The starting design was a helical minibinder of 68 residues, modelled against YgaV, a putative HTH-type transcriptional regulator from Corynebacterium. All structures and outcomes described here are unverified predictions from a structural model, not measurements.

Target sequence: MRPPLQRQSPPAAKPQCCPLADEALSQEDLNHYAHIFKALGDPNRLSIISRIAADGCRKVTAADLQCFTGTSQATVSHHLAKLQEAGLLHAEREGRTLRYSVVPEVFAQLRTILAIGSFGEG

Starting binder sequence: SPAEREARELVRQLERLERRAIRKGKSPEIIADIRSLIRLARKYPDSGAVRAYVALMIIILKVLVNSQ

Predicted structure:
């Protein structure tokens, strides 16, 4: 016999505060984030972002990062271009040089999508 | 152990980031996220997955705290 209905309880009316993150990501959003994660899936590119953030998010050139990375300027420029293509950095031309800065809105998007499952225990 | 030392270093980075975020007047949501990461890293200091997640979130949150 199923237990006599000691219904446990009717907490039925208490939806746990459902964050709007209940909805699945659209295919466009999945493609967007997959592209970003592919760009971040390289230790040199993670190191570049980490160094820029540690230096107060100041604008940088490939030359600024060349000494830090210990690699050729062509290699650094390649990594910066990949980060720009993913939207993580913005490039501005200054004479013959490109200066790169973080795009905070994309990092805010990453915070939102990565944080959803981790903070439910609060 | 090396894992526990790494987890403690991540916690120290998060604590510095929390103080900076408060000083710069960042939103309560960013500050709450930093605090939740501290609790997570302390709760599971031996978990490599937790350390990897926390390390990535530190990079992201440093950008958000320092970009303004």
């Amino acid at each position: 016999m199923r237990p006599p209905l000691q219904r446990q309880s009717p907490p039925a009316a208490k939806p746990q505060c459902c964050p709007l993150a209940d909805e699945a990501l659209s295919q466009e959003d999945l493609n967007h984030y997959a592209h970003i994660f592919k760009a971040l899936g390289d230790p040199n590119r993670l190191s570049i972002i980490s160094r820029i953030a540690a230096d107060g998010c100041r604008k940088v050139t490939a030359a600024d990062l060349q000494c830090f990375t210990g690699t050729s300027q062509a290699t650094v420029s390649h990594h910066l271009a990949k980060l720009q293509e993913a939207g993580l950095l913005h490039a501005e031309r200054e004479g013959r040089t490109l200066r790169y800065s973080v795009v905070p809105e994309v990092f805010a998007q990453l915070r939102t999508i990565l944080a959803i499952g981790s903070f439910g225990e609060g | 152990s090396p894992a526990e030392r790494e987890a403690r270093e991540l916690v120290r980075q998060l604590e510095r980031l929390e103080r900076r975020a408060i000083r710069k007047g960042k939103s309560p949501e960013i500050i709450a996220d930093i605090r939740s990461l501290i609790r997570l890293a302390r709760k599971y200091p031996d978990s490599g997955a937790v350390r990897a997640y926390v390390a990535l979130m530190i990079i992201i949150l440093k950008v958000l705290v320092n970009s303004q």

The binder's third helix supplied nearly the whole interface. Its Ile59 rested against the target's Ile49 and Ser50, while Ile60, Val63 and Leu64 covered a largely hydrophobic patch around the target's Phe107. Tyr53, Leu56 and Met57 gathered at the target's Leu114, and Asp33, from the second helix, formed a salt bridge with the target's Arg111. Each binder mutant was compared with its parent, the best design up to that point.

The first mutant, Ile59Leu, changed the third-helix residue lying against the target's Ile49 and Ser50. Predicted affinity was essentially unchanged. Leucine reached the same two partners, suggesting that this site accepted either branching pattern in a side chain of that size. The starting design remained the parent.

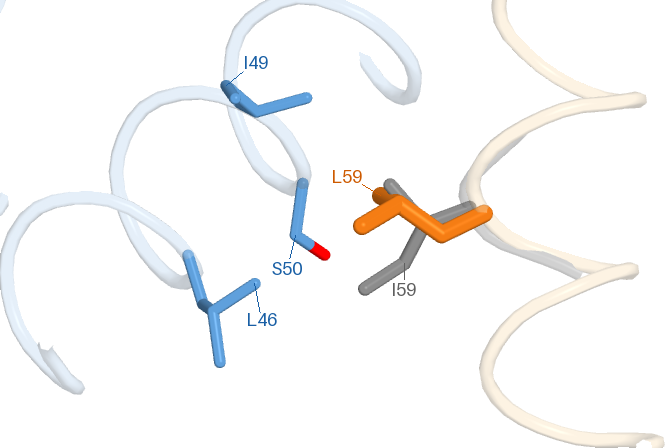
Ile59Leu near the target's Leu46, Ile49 and Ser50, with the old side chain gray, the new one orange and target residues blue. Each close-up shows one of several predicted models, with close polar atoms joined by dashes; some don't hold up in repeat predictions, and the text doesn't count them.

Arg39Pro + Leu56Ala altered a second-helix arginine with no steady target contact and a leucine touching the target's Leu114. The mutant underperformed in silico and was dropped. Neither new residue engaged the target. Alanine gave up a hydrophobic contact, and proline, which lacks a backbone amide hydrogen, may have disturbed the helix.

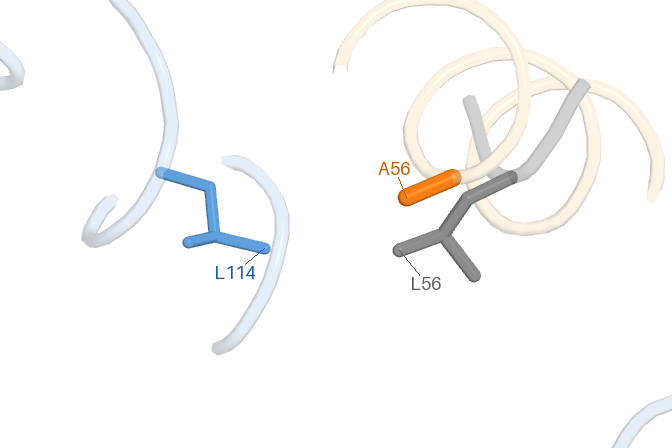
Leu56Ala and the target's Leu114.

Asp33Val + Tyr53Met + Ser67Phe replaced three interface residues. Asp33 had paired with the target's Arg111, Tyr53 had lain against Leu114 and hydrogen-bonded to its backbone, and Ser67 had touched Cys57 and Pro104. Predicted binding was far weaker, and the model could not place the discarded mutant reliably. Lost polar bonds or crowding at position 67 were plausible causes, but could not be told apart.

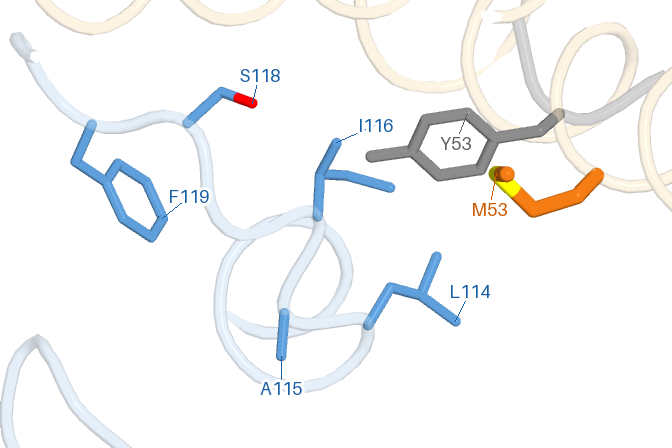
Tyr53Met with the target's Leu114, Ala115, Ile116, Ser118 and Phe119.

Ile60Met acted on the middle of the third helix, where isoleucine met the target's Phe107, Leu110 and Arg111. Predicted affinity fell sharply, so isoleucine stayed. Again no dependable binding arrangement emerged. Since methionine is also hydrophobic, shape probably mattered: a long, flexible chain may have been a poor substitute for a compact, branched one.

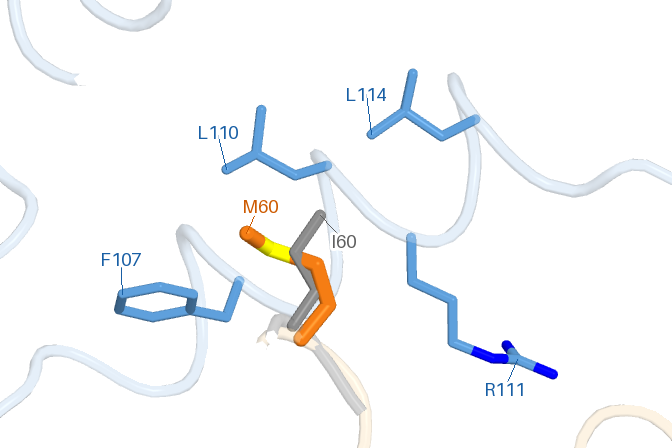
Ile60Met among the target's Phe107, Leu110, Arg111 and Leu114.

Lys43Arg + Tyr53Phe changed a second-helix lysine that had no regular partner and removed the hydroxyl from the tyrosine at the target's Leu114. This pair came out ahead in the prediction and became the parent. Arg43 formed a salt bridge with the target's Glu121, while Phe53 lost the backbone hydrogen bond but touched both Leu114 and Phe119. Either new contact with the target's C-terminal tail could have supplied the gain.

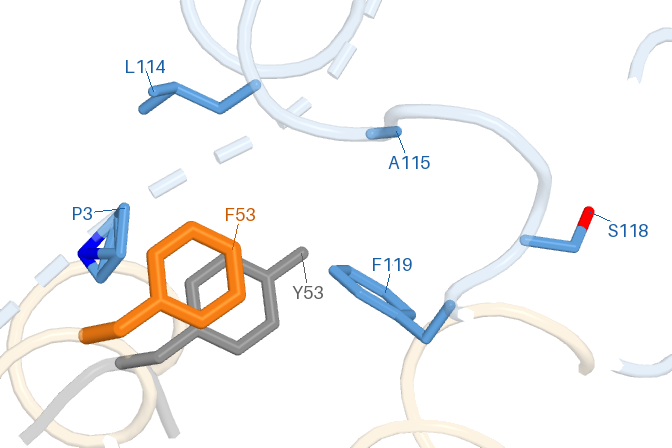
Tyr53Phe with the target's Pro3, Leu114, Ala115, Ser118 and Phe119.

Glu9Arg + Glu18Leu + Lys62Ala replaced two first-helix glutamates without steady target contacts and a third-helix lysine that grazed the target's Ala53. Predicted binding was stronger, and all three mutations were carried forward. Arg9 and Leu18 found no partners, and Ala62 only brushed the same alanine, so the contacts did not explain the improvement.

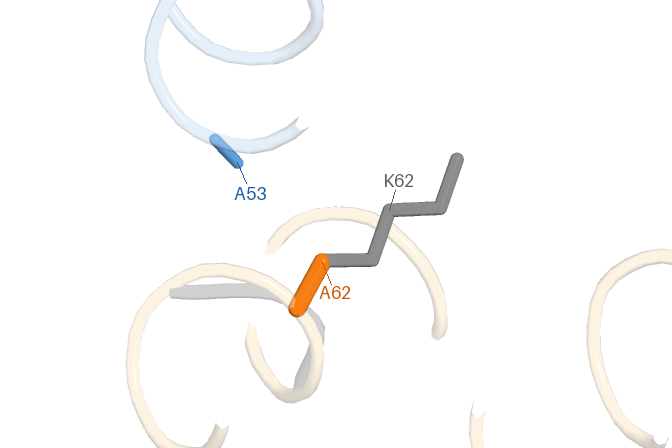
Lys62Ala beside the target's Ala53.

Asp33Trp put a large aromatic residue in place of the aspartate, which in this parent paired with the target's Arg111 and touched Ile116. The mutant came out far behind in the prediction and was rejected. Tryptophan lay against the target's Arg111 and Ala115, but the salt bridge was gone, and the binder's Glu29 and Ile30 lost their contacts with that arginine. Bulk apparently could not replace a complementary charge.

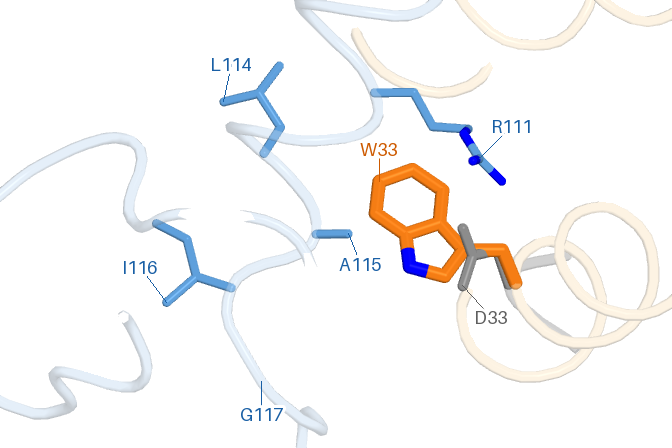
Asp33Trp with the target's Arg111, Leu114, Ala115, Ile116 and Gly117.

Met57Tyr + Leu64Phe introduced two rings into the third helix. Methionine had touched the target's Leu114 and Ile116, and leucine its Phe107, Ala108 and Arg111. Predicted affinity dropped steeply, and neither mutation was kept. Both rings retained those partners, and Tyr57 added a hydrogen bond to the backbone of the target's Arg111. However, the binder's Ile60 lost Phe107 and Leu110, and its Val63 lost Val102, as though the larger side chains had propped the helix away from the target.

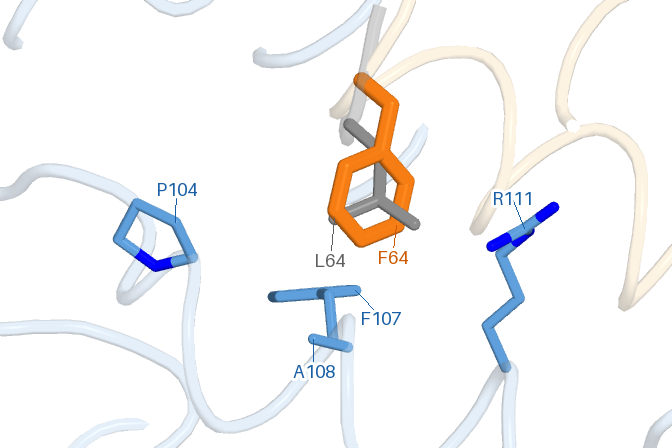
Leu64Phe with the target's Pro104, Phe107, Ala108 and Arg111.

Ala62Tyr enlarged the residue that just reached the target's Ala53. It underperformed badly in silico, leaving the parent in place. Tyrosine contacted the target's Ala53 and Ala54, but the binder's Ile59 lost Ser50. A ring at this edge may have shifted the neighboring helical turn out of position.

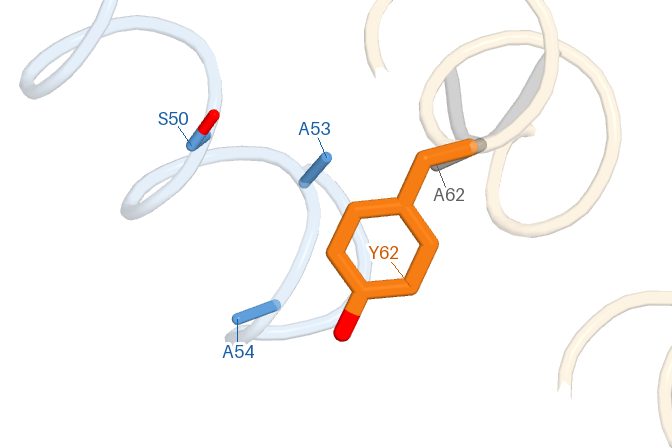
Ala62Tyr near the target's Ser50, Ala53 and Ala54.

Arg5Glu + Val63Ile + Ser67Ala changed a first-helix arginine with no steady contact, the valine against the target's Val102 and Phe107, and the serine against its Cys57 and Pro104. Predicted binding was much weaker, and the mutant was set aside. Glu5 had no partner, Ala67 kept the serine's contacts, and Ile63 added the target's Ala53 and Cys57. Crowding at position 63 was possible, but the contacts offered no clear explanation.

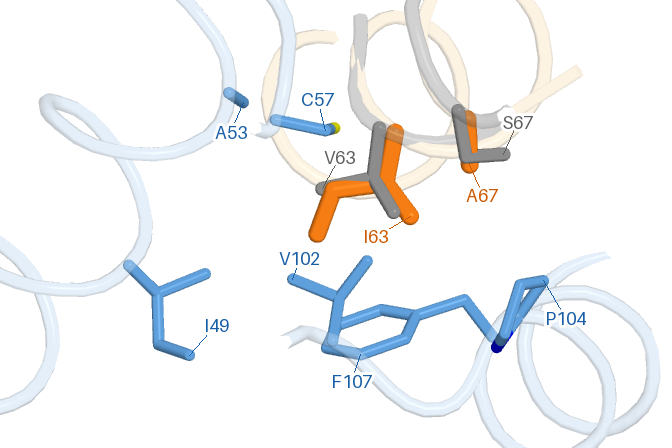
Val63Ile and Ser67Ala with the target's Ile49, Ala53, Cys57, Val102, Pro104 and Phe107.

Leu64Ile + Asn66Ala altered the leucine on the target's Phe107, Ala108 and Arg111, along with an asparagine that touched Gly56 and hydrogen-bonded to the backbone of Ala53. The mutant came out about level in the prediction and did not displace the parent. Ile64 kept the target's Phe107 and Arg111, and Ala66 met Gly56 and Cys57. The hydrogen bond therefore seemed dispensable, at least in this combination.

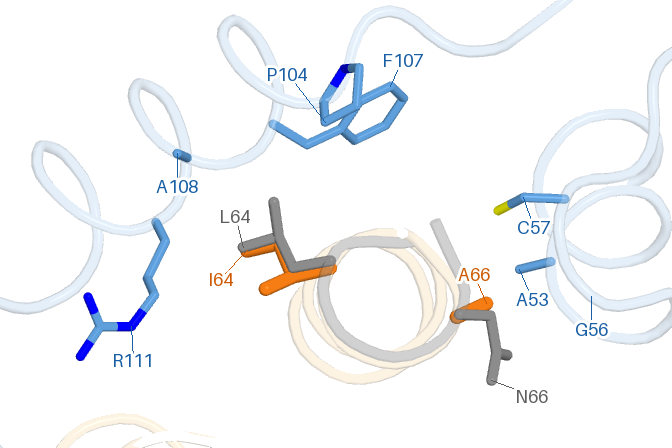
Leu64Ile and Asn66Ala with the target's Ala53, Gly56, Cys57, Pro104, Phe107, Ala108 and Arg111.

Leu64Thr placed a smaller, polar residue at the same site over the target's Phe107, Ala108 and Arg111. Predicted affinity fell, and leucine was retained. Threonine made only glancing contact with Phe107 and Arg111. It shares the beta branch of the tolerated isoleucine, so the likelier problem was too little hydrophobic surface.

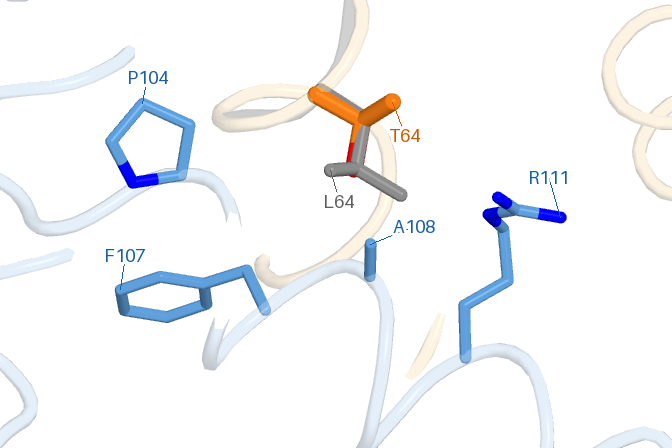
Leu64Thr with the target's Pro104, Phe107, Ala108 and Arg111.

Leu37Asn made a polar substitution in the second helix, where leucine lay against the target's Ile116. The mutant outperformed its parent in silico and took its place. Asn37 itself scarcely reached Ile116, but the binder's Ser36 now touched that residue and hydrogen-bonded to the backbone of Gly117. Asp33 also gained packing against the target's Arg111, while Glu29 and Ile30 lost contacts there. Removing the leucine may have let the target's tail settle differently along the helix.

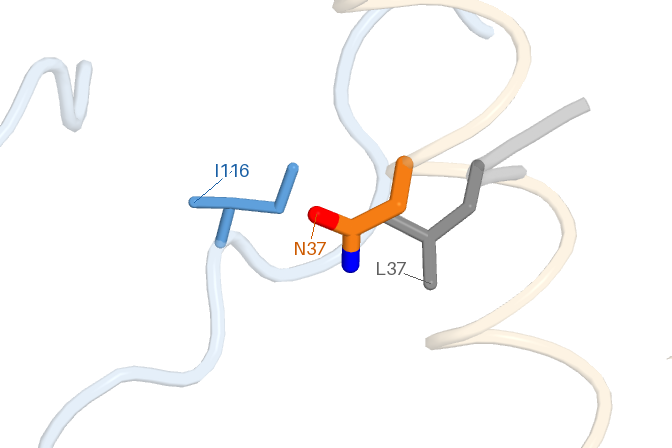
Leu37Asn beside the target's Ile116.

Ser36Asn + Phe53Tyr changed that serine, with its contacts to the target's Ile116 and Gly117, and restored the hydroxyl to the ring on Leu114 and Ile116. Predicted binding weakened, so the pair was not adopted. Tyr53 hydrogen-bonded to the backbone of both its partners, but Asn36 only skimmed the target's Gly117, and the binder's Arg39 and Leu40 lost tail contacts. The new bonds apparently did not make up for a looser hold on the tail.

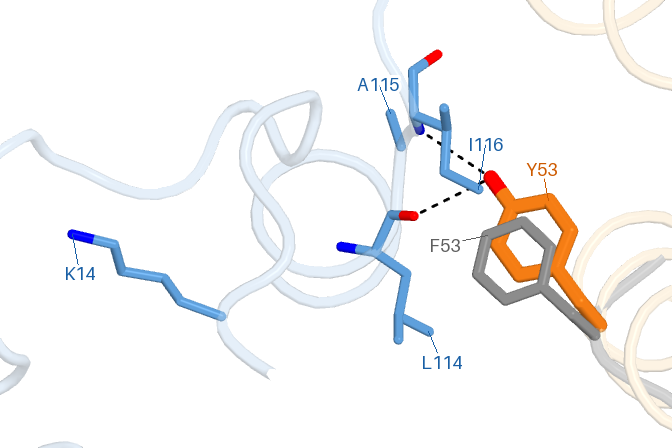
Phe53Tyr with the target's Lys14, Leu114, Ala115 and Ile116.

Arg43Trp + Val63Leu + Leu64Gln replaced the arginine, which by then rested on the target's Phe119, and two residues covering its Phe107. The prediction put this mutant far behind, and it was abandoned. Trp43 met the target's N-terminal stretch from Gln8 to Pro11 instead, Leu63 added Ala53, and Gln64 retained only Ala108. A polar amide withdrawing from Phe107 was consistent with the threonine result, although the other mutations could have contributed.

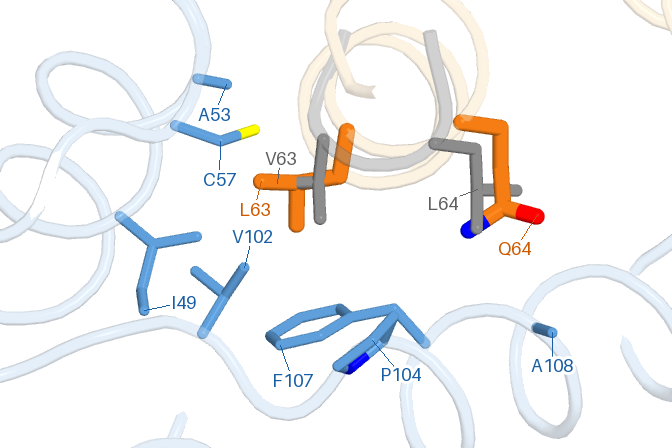
Val63Leu and Leu64Gln with the target's Ile49, Ala53, Cys57, Val102, Pro104, Phe107 and Ala108.

Ile59Val + Ile60Met changed adjacent isoleucines, the first touching the target's Leu46, Ile49 and Ser50, the second its Phe107, Leu110 and Arg111. Predicted affinity declined greatly, and both isoleucines stayed. The shorter Val59 no longer reached Leu46, while Met60 exchanged Arg111 for Leu114. Methionine was the likelier cause, having been very costly alone in an earlier parent.

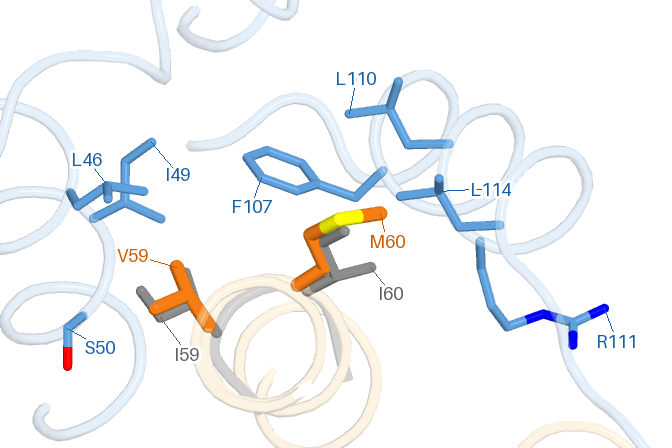
Ile59Val and Ile60Met with the target's Leu46, Ile49, Ser50, Phe107, Leu110, Arg111 and Leu114.

Glu29Ile + Phe53Ile + Leu64Thr altered a second-helix glutamate at the fringe of the target's Arg111, the ring on Leu114 and Ile116, and the leucine on Phe107, Ala108 and Arg111. The mutant underperformed by a wide margin in silico and was discarded. Ile29 remained peripheral, Ile53 lost the target's Leu114, and Thr64 merely brushed Arg111. Thinning two hydrophobic contacts at once probably compounded the cost already seen with threonine.

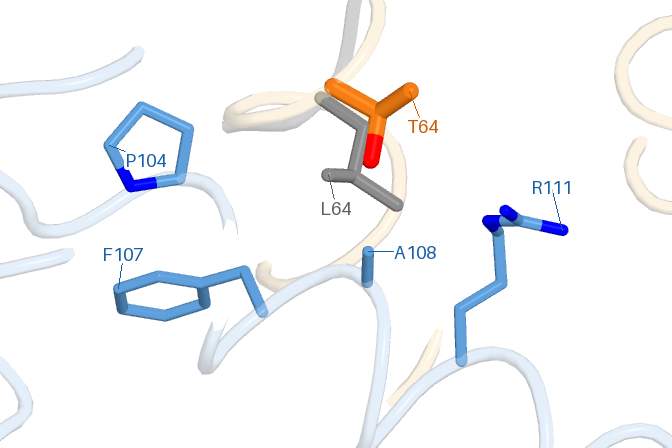
Leu64Thr in this triple mutant, with the target's Pro104, Phe107, Ala108 and Arg111.

Asp33Ala + Leu40Phe replaced the salt-bridge partner of the target's Arg111 and a second-helix leucine touching its Ile116 and Phe119. Predicted binding was weaker, and the parent stood. Ala33 still touched Arg111 but could not pair with its charge, and Phe40 kept only Ile116. The binder's Ser36 and Arg39 also lost hydrogen bonds to the tail backbone, so either the missing charge or a displaced tail may have been responsible.

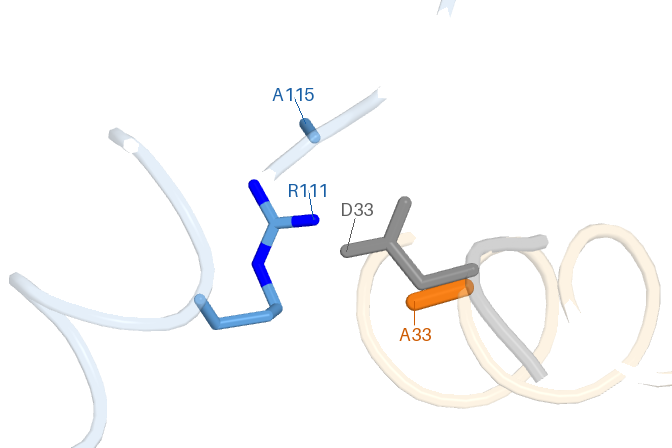
Asp33Ala with the target's Arg111 and Ala115.

The best design overall was thus Glu9Arg + Glu18Leu + Leu37Asn + Lys43Arg + Tyr53Phe + Lys62Ala. It far outperformed the starting design in silico, with a confidently modelled interface.

Final binder sequence: SPAEREARRLVRQLERLLRRAIRKGKSPEIIADIRSNIRLARRYPDSGAVRAFVALMIIILAVLVNSQ

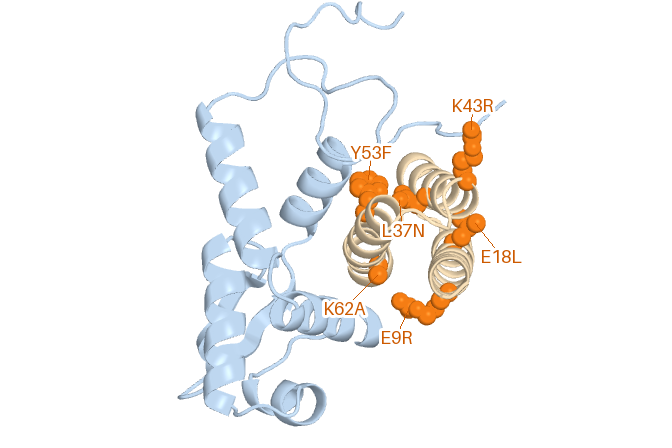
The final complex, with the target pale blue, the binder pale orange and side chains that differ from the start as orange spheres.

Against this target, the predictions favored a third helix bearing closely fitted aliphatic side chains: isoleucine or leucine at binder position 59 against the target's Ile49 and Ser50, and Ile60, Val63 and leucine or isoleucine at 64 around its Phe107. They also favored an acidic residue at binder position 33 opposite the target's Arg111, and phenylalanine at 53 over Leu114 and Ile116. With asparagine at 37, the binder's Ser36, Arg39, Leu40, Arg43 and Tyr44 held the target's tail through backbone hydrogen bonds and packing around Ile116 and Phe119.

The clearest changes to avoid, according to the model, were methionine at 60, a small polar residue at 64, and large rings at 33 or 62. Rings at 57 and 64 together, and larger residues at 63, were also suspect, though tested only in combinations. Added contacts often accompanied weaker predicted binding, so a side chain was best judged by how well the whole interface fitted around it.